# Fitting a minibinder to a nitrite reductase subunit

How can a small protein cover oily and aromatic side chains while also satisfying the charges and backbone groups among them? This site on the small subunit of nitrite reductase (NADH), from Gammaproteobacteria, poses that problem for a 63-residue minibinder. All structures and effects on binding described here are computed by a model, not measured in a laboratory.

Target: MRGANLAVAIEFEESTEWMDVCALDDLVPWYGGCALVQGRQVAIFYLNEDGLYAIDNYDPIGKANVLHRGIVGDINGELVVASPLYKQHFSLITGQCLEKKEAHVETYAVRVVAGRVHIGVRVPD

Starting binder: MINYKEQEAPPGMSEEDKERWIELFRRKAESDDPEEIIEAIRQMEELLEKSGNPAFSPFPEIR

Structure prediction before any mutation:
């Protein structure tokens, strides 16, 4: 059981290209920022001690790039963002829409190196 | 149970711009008209640019 989850994590990390996108101080806590990463709009959420999260900025239900201006919250400890358009909630952890099982957004790995925010993108190769 | 984080006006804004931000945020949160919401977001982005706030998106935003 544990080994299967570890193997997935290792594969993802090895095939990830890290992009330096901004200084951590460029982000205002609890506000979404937006960066263009390899041609995609990526919403970035700096939540202080709750961490950094990155998802697609495109709301697939509302069909607009607005998730960086969504309303952040939690459901029983799971961090979510509510789209400003139709108020559907997307998990910042998994990208899954809580209201519509068929809807989801891509999530991106995030890390801070020497005060700089990096977004991890899977390499297609 | 869903718990929303209260969003205050970003730092670096004049008192007038903070009042405008709060009104736009309320409009964004309460409107059920997507066009009104998108316009509110656009105006909020303009306030962020005006303020020199470091939370600006690193690329041109929704207009």
């Amino acid at each position: 059981m544990r080994g299967a989850n570890l193997a997935v994590a290792i594969e993802f990390e090895e095939s990830t290209e890290w992009m330096d996108v901004c200084a951590l101080d460029d982000l205002v806590p609890w506000y979404g920022g937006c960066a263009l990463v390899q041609g995609r709009q990526v919403a970035i959420f700096y939540l202080n001690e709750d961490g950094l999260y990155a998802i697609d900025n495109y709301d697939p239900i509302g069909k607009a790039n607005v998730l960086h201006r969504g309303i952040v919250g939690d459901i029983n400890g799971e961090l979510v963002v509510a789209s400003p358009l139709y108020k559907q909630h997307f998990s910042l952890i998994t990208g899954q829409c809580l209201e519509k099982k068929e809807a989801h957004v891509e999530t991106y790995a995030v890390r801070v190196v020497a005060g700089r925010v990096h977004i991890g993108v899977r390499v297609p190769d | 149970m869903i718990n929303y984080k209260e969003q205050e006006a970003p730092p670096g804004m004049s008192e007038e711009d903070k009042e405008r931000w709060i009104e736009l945020f309320r409009r964004k949160a309460e409107s059920d008209d997507p066009e009104e919401i998108i316009e509110a977001i656009r105006q909020m982005e303009e306030l962020l640019e005006k303020s020199g706030n470091p939370a600006f998106s690193p690329f041109p935003e929704i207009r």

Each mutant is made from the running best, initially the starting binder, and compared with it. Replacements carry forward only where stated. Target residues are labelled as such; all others belong to the binder.

## Mutant 1

What happens with isoleucine in place of Gln7 and phenylalanine in place of Ile62?

Prediction: Modelled affinity stays about level. Ile7 gives up glutamine's hydrogen bond to the target's Trp30 backbone and its contact with target Tyr31. Phe62 settles against target Val66 and Phe56 gains a backbone bond to target Cys34, perhaps compensating.

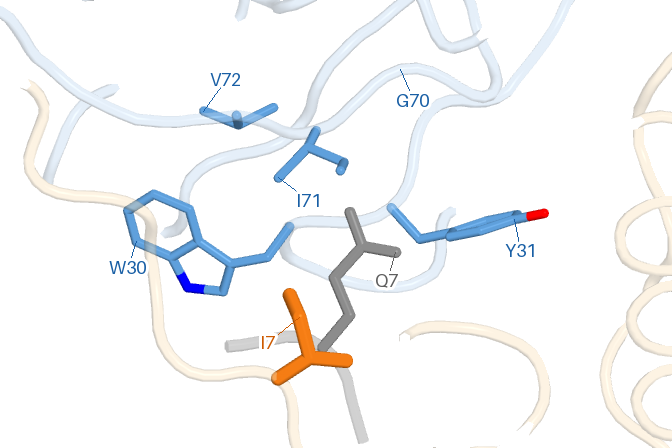
Isoleucine (orange) in place of Gln7 (gray), with target Trp30 and Tyr31 in blue. These views use one predicted model apiece and draw its polar contacts as dashes; only those that persist from model to model count as bonds in the text.

## Mutant 2

How does the binder fare with lysine in place of Ile41 and tyrosine in place of Phe59?

Prediction: Computed affinity falls, and no reliable pose emerges. Ile41 originally nestles against target Val66, Arg69 and Pro84, and Phe59 against target Cys34. A positive charge may suit poorly a partly oily patch beside arginine.

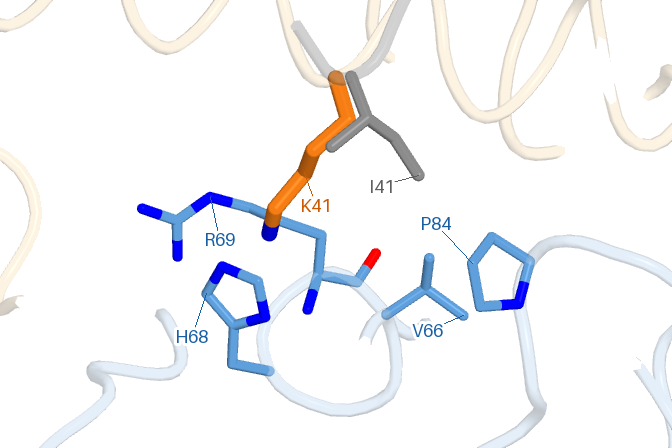
Lysine in place of Ile41, overlaid on the earlier pose near target Val66, Arg69 and Pro84.

## Mutant 3

What follows from histidine in place of Glu45 and asparagine in place of Phe59?

Prediction: The pair is predicted to impair binding, leaving the pose uncertain. Glu45 hydrogen-bonds to target His68 and forms a salt bridge with target Arg69, which mostly neutral histidine is unlikely to reproduce. The ring against target Cys34 also goes.

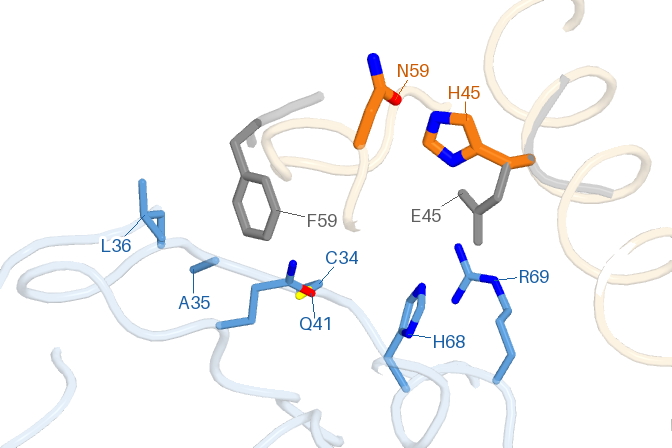
His45 and Asn59 replacements, overlaid on the earlier pose near target Cys34, His68 and Arg69.

## Mutant 4

What about valine in place of Glu8, tyrosine in place of Ala9 and lysine in place of Pro54?

Prediction: Little changes in predicted affinity. Val8 reaches target Trp30 and Lys54 pairs with target Asp26, while Tyr9 finds no stable partner. Lost packing against target Pro84 and Tyr86 may offset the additions.

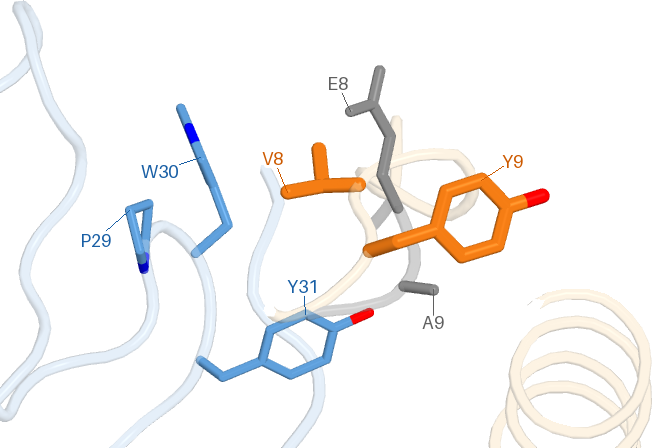
Val8 and Tyr9 replacements near target Trp30 and Tyr31, with the old binder overlaid on the new pose.

## Mutant 5

What comes of methionine in place of Ile41 and asparagine in place of Phe59?

Prediction: Binding is expected to stay similar. Met41 still meets target Arg69 and Pro84, while Asn59 lets go of target Cys34. Tolerance of Asn59 here points to His45 as the likelier problem in mutant 3.

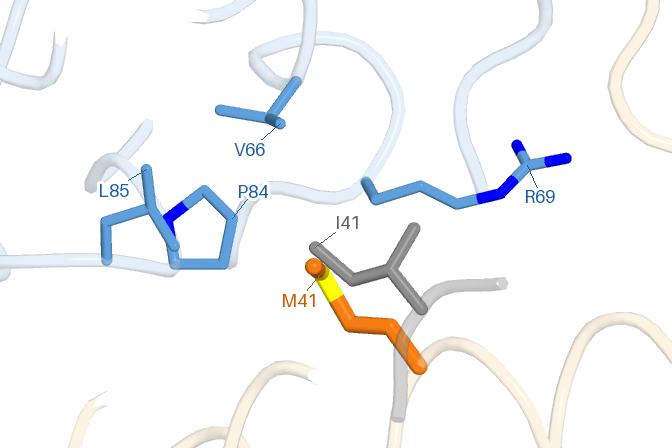
Methionine in place of Ile41, near target Val66, Arg69 and Pro84.

## Mutant 6

What is the effect of methionine in place of Ile37 and glycine in place of Glu45?

Prediction: Modelled affinity falls, and the binder cannot be placed with confidence. Ile37 normally lies against target Pro84 and Leu85. Glycine removes the acid facing target Arg69 and may loosen the binder's second helix, though either replacement could contribute.

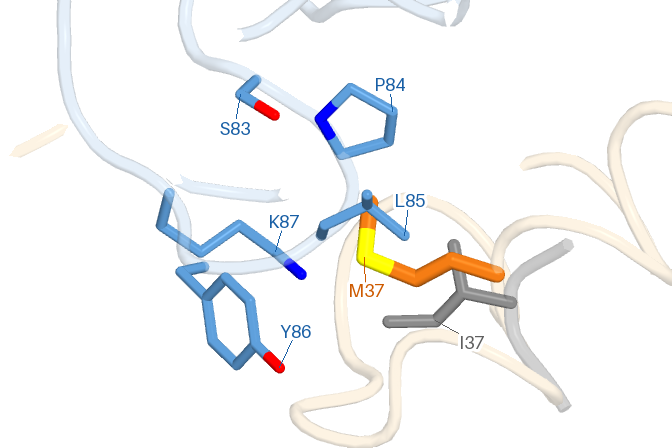
Methionine in place of Ile37, overlaid on the earlier pose near target Pro84 and Leu85.

## Mutant 7

How do valine in place of Ile2, isoleucine in place of Pro34 and aspartate in place of Ser57 perform?

Prediction: They leave computed affinity roughly unchanged. Val2 retains contact with target Ile75 and His89, and Ile34 adds target Leu85. Against that, Asp57 only grazes target Cys34, and Glu45 loses its bond to target His68.

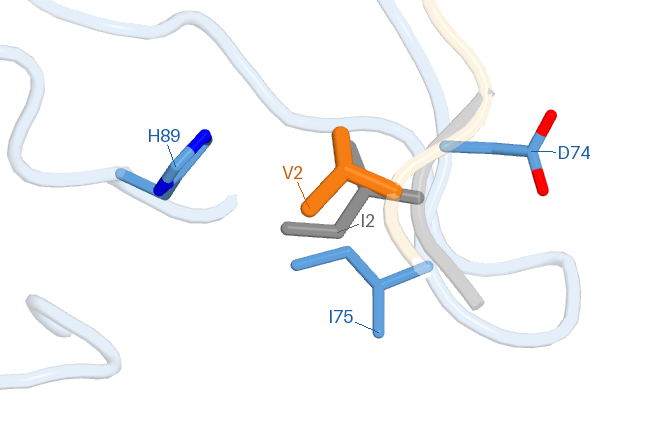
Valine in place of Ile2, near target Ile75 and His89.

## Mutant 8

What happens with isoleucine in place of Glu8 and tyrosine in place of Ser57?

Prediction: Modelled affinity holds steady, although the pose shifts. Position 8 loses its backbone hydrogen bond to target Tyr31, while Tyr57 bonds backbone to backbone with target Cys34, possibly an even trade.

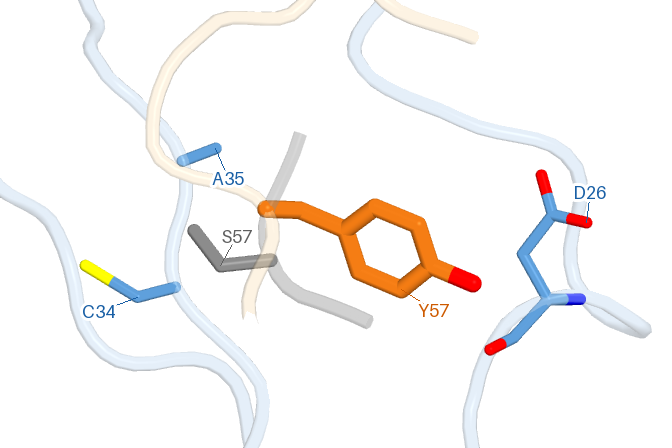
Tyrosine in place of Ser57, near target Asp26 and Cys34.

## Mutant 9

What do lysine in place of Asn3 and glutamate in place of Leu48 bring?

Prediction: No clear change in binding is expected. Lys3 preserves backbone pairing with target Asp74, which needs no particular side chain. Glu48 adds a salt bridge to target Arg69, perhaps redundant beside Glu45.

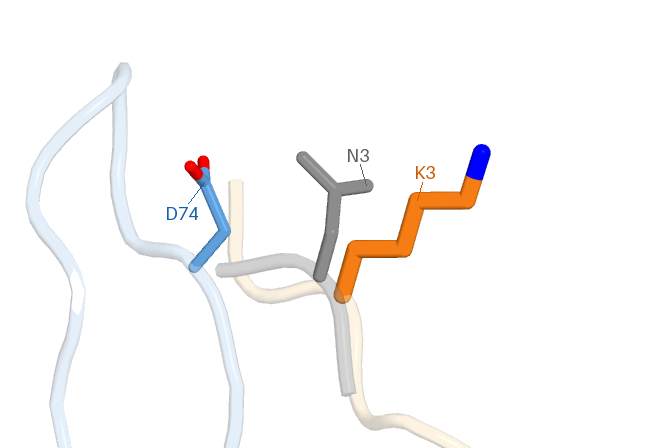
Lysine in place of Asn3, beside target Asp74.

## Mutant 10

What results from lysine in place of both Glu45 and Ser57?

Prediction: This mutant is predicted to impair binding and has no dependable pose. Lys45 puts a positive charge where glutamate pairs with target Arg69, so repulsion is plausible. Replacing the serine against target Cys34 may also matter.

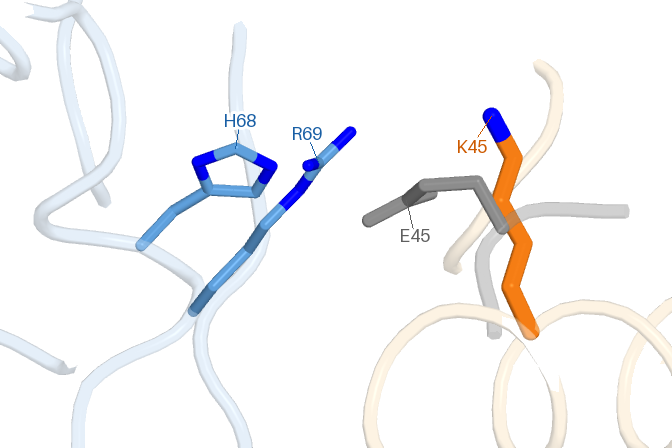
Lysine in place of Glu45, near target His68 and Arg69.

## Mutant 11

What about tyrosine in place of Lys5, aspartate in place of Lys28 and phenylalanine in place of Ala55?

Prediction: Computed affinity falls, with the binder's placement unresolved. In the running best, Lys5 lies against target Trp30, Lys28 donates a hydrogen bond to the target's Arg69 backbone, and Ala55 makes little contact. Aspartate is ill suited to donate that bond, but its effect is not isolated.

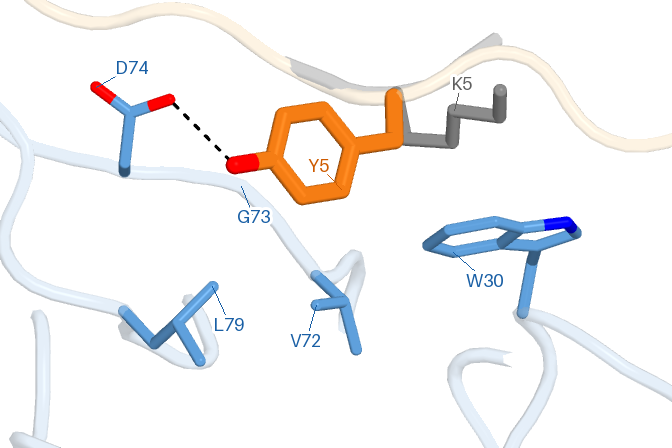
Tyrosine in place of Lys5, near target Trp30 and Val72.

## Mutant 12

How does the binder fare with proline in place of Gln7, arginine in place of Ala29 and leucine in place of Phe56?

Prediction: Together they are predicted to improve binding, and all enter the running best. Pro7 rests against target Trp30 and Tyr31, and Arg29 against target Ile71. Whereas Phe56 only brushes target Asp26, Leu56 tucks among target Cys22, Leu27, Gly33 and Cys34, bonding to the Cys34 backbone. That bond also appears in mutant 1, so broader nonpolar packing seems the likelier explanation.

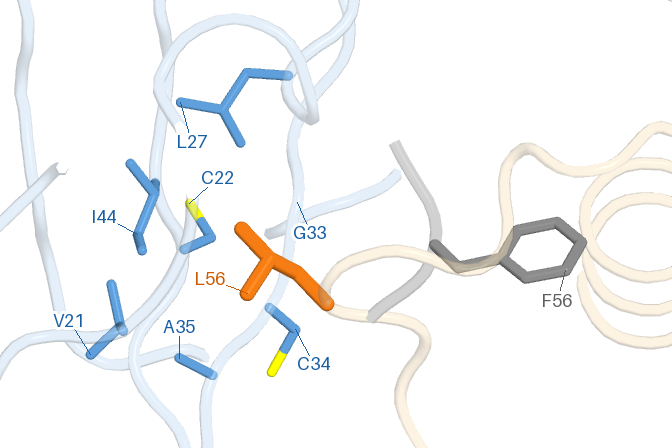
Leucine in place of Phe56 near target Cys22, Leu27 and Cys34, with the old binder overlaid on the new pose.

## Mutant 13

What follows from aspartate in place of Glu45 and leucine in place of Ile62?

Prediction: Modelled affinity rises sharply, and both replacements carry forward. Asp45 keeps the salt bridge with target Arg69 and switches its hydrogen bond from target His68 to target Tyr31. Met44 and Leu48 now meet that tyrosine, and Ser57 bonds to the histidine. Leu62 makes little contact, so the shorter acid may allow a closer fit, though neither replacement is tested alone.

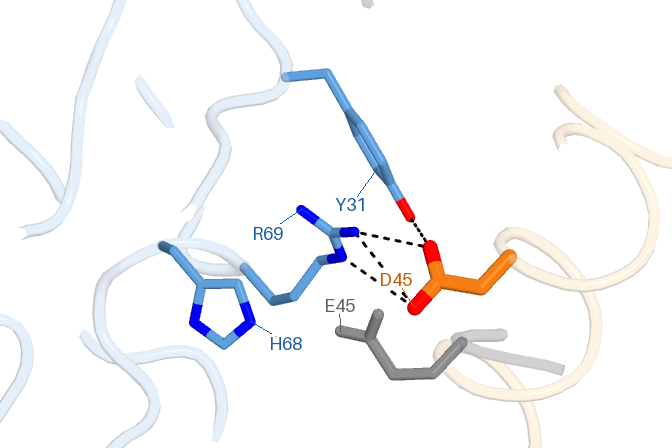
Aspartate in place of Glu45, near target Tyr31, His68 and Arg69.

## Mutant 14

What comes of leucine in place of Met1, glutamate in place of Ile41 and arginine in place of Pro54?

Prediction: Computed affinity falls steeply. Leu1 keeps backbone pairing with target Asn76. Glu41 touches target Arg69 and Pro84 without a salt bridge, possibly burying an unpaired charge. Arg54 leaves target Asp26, and neighbouring Ala55 and Ser57 lose hydrogen bonds, suggesting a disturbed loop.

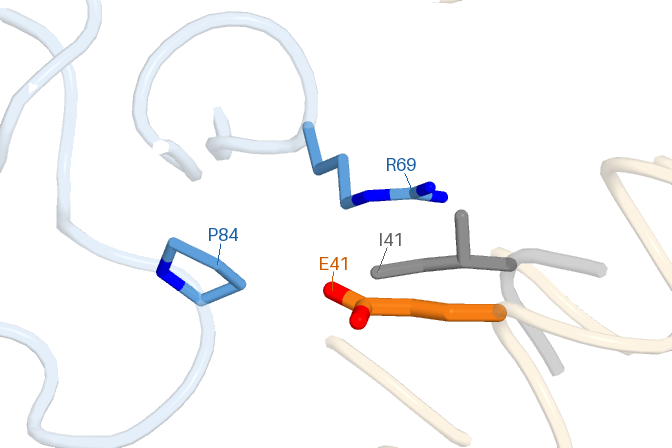
Glutamate in place of Ile41, near target Arg69 and Pro84.

## Mutant 15

What is the effect of isoleucine in place of Pro34 and valine in place of Ala55?

Prediction: The pair is predicted to improve binding and joins the running best. Ile34 covers target Leu85 and Tyr86, a hydrophobic patch that proline only skims, while Val55 keeps the backbone bond to target Arg69. Mutant 7 includes Ile34 without a net gain, so the benefit may depend on Val55 or other surrounding changes.

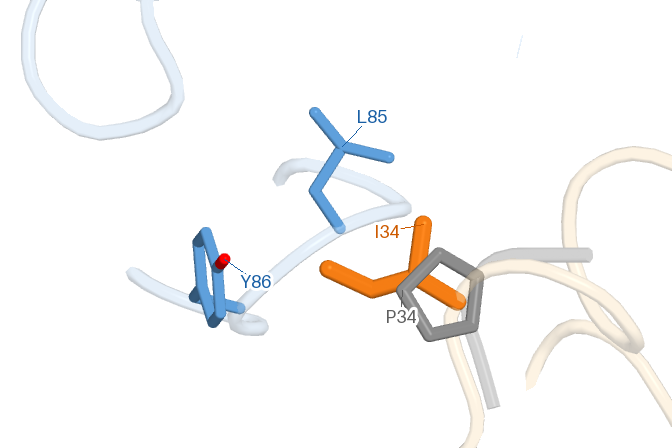
Isoleucine in place of Pro34, near target Leu85 and Tyr86.

## Mutant 16

What happens with tryptophan in place of both Lys5 and Arg29, plus phenylalanine in place of Glu8?

Prediction: A large fall in affinity is predicted. Trp5 retains lysine's contacts, Phe8 finds no lasting partner, and Trp29 extends to target Ala82 and Lys87. However, Pro7 leaves target Trp30, and Lys28 and Ser31 lose backbone bonds to target Lys87. The bulky rings may displace their neighbours.

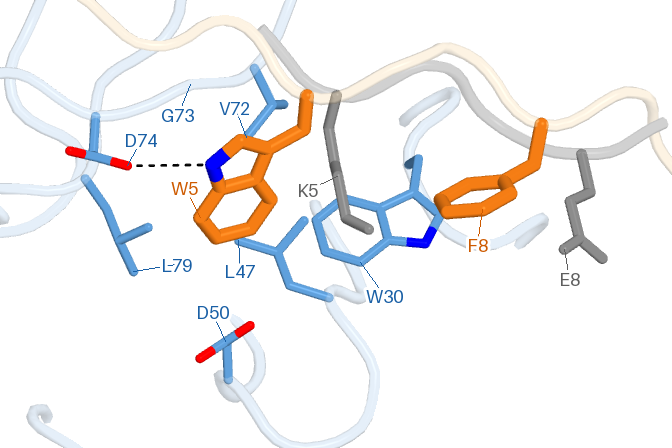
Trp5 and Phe8 replacements, with target Trp30, Val72 and Asp74.

## Mutant 17

How does serine in place of both Ile2 and Lys5 perform?

Prediction: It is predicted to impair binding severely. Ser2 loses isoleucine's contact with target Ile75, and Ser5 loses backbone pairing with target Val72. Hydrogen bonds to target Asn76 and His89 also vanish, suggesting that these small polar side chains seat the strand poorly.

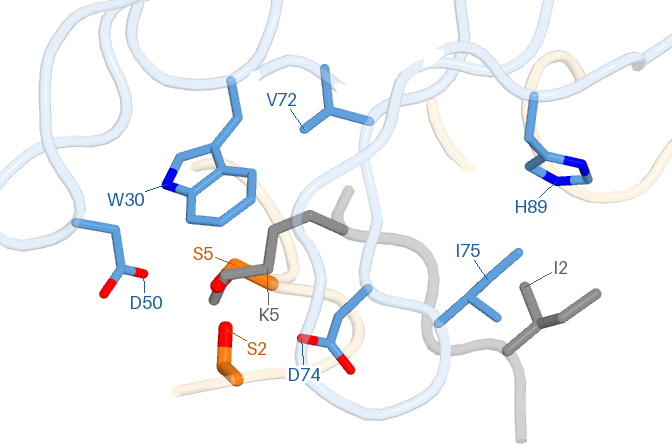
Serine in place of Ile2 and Lys5, near target Trp30, Val72 and Ile75.

## Mutant 18

What do methionine in place of Ile37 and tryptophan in place of Ile41 bring?

Prediction: Modelled affinity falls. Met37 adds contact with target Leu85, and Trp41 reaches target Val66 and His68 but leaves target Pro84. Lys28 also disengages from target Pro84 and Lys87, perhaps through crowding.

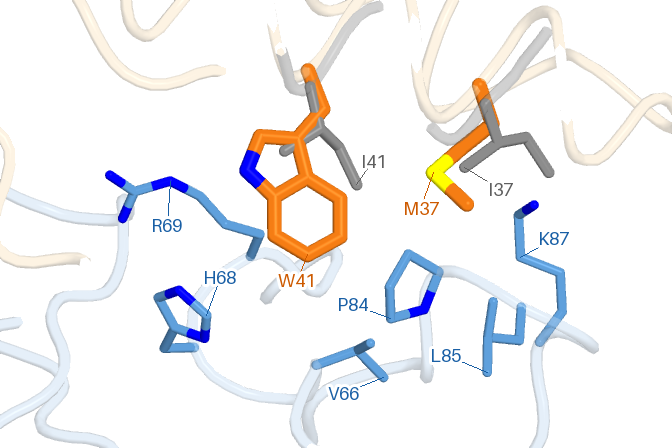
Met37 and Trp41 replacements, near target His68, Arg69, Pro84 and Leu85.

## Mutant 19

What results from histidine in place of Tyr4 and tyrosine in place of Ser57?

Prediction: These replacements are expected to impair binding. His4 keeps tyrosine's partners, target Ile71 and His89. Tyr57 trades the hydrogen bond to target His68 for packing against target Cys34, Leu36 and Gln41. The starting binder's Ser57 lacks that bond, which may explain why mutant 8 tolerates tyrosine.

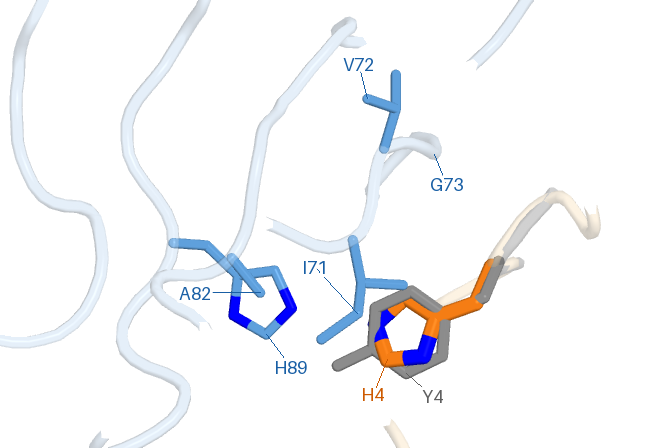
Histidine in place of Tyr4, near target Ile71 and His89.

## The overall best design

Mutant 15 is the overall best, carrying Pro7, Arg29, Ile34, Asp45, Val55, Leu56 and Leu62. Its predicted binding is far better than the starting binder's, and its interface is modelled with confidence.

Final binder: MINYKEPEAPPGMSEEDKERWIELFRRKRESDDIEEIIEAIRQMDELLEKSGNPVLSPFPELR

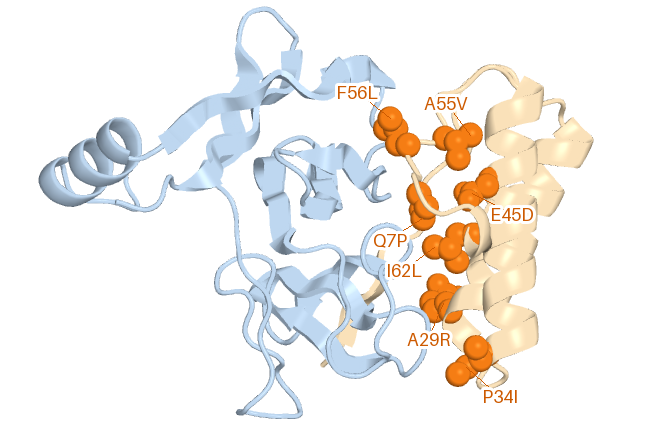
The final complex, with the target pale blue, the binder pale orange and side chains that differ from the start as orange spheres.

## What this target wants from a binder

Because replacements come in groups, preferences at single positions are inferences. The predictions favor an opening strand whose residues 1, 3 and 5 pair with the target backbone at Asn76, Asp74 and Val72, supported by a branched hydrophobic residue at 2, tyrosine at 4 and lysine at 5. Proline at 7 fits the target's Trp30 and Tyr31 rings, while Lys28 and Arg29 engage target Arg69 and Ile71, respectively.

Along the second helix, they favor an acid at 45, aspartate in the best design, facing target Arg69, and medium-sized hydrophobic residues at 34, 37 and 41 over target Pro84 to Tyr86. In the tail, they favor proline at 54 beside target Asp26, leucine at 56 beside target Cys34 and serine at 57 bonding to target His68.

They argue against losing the acid at 45, putting charge or great bulk at 41, trimming positions 2 and 5 to serine, or loading 5, 8 and 29 with aromatic rings together.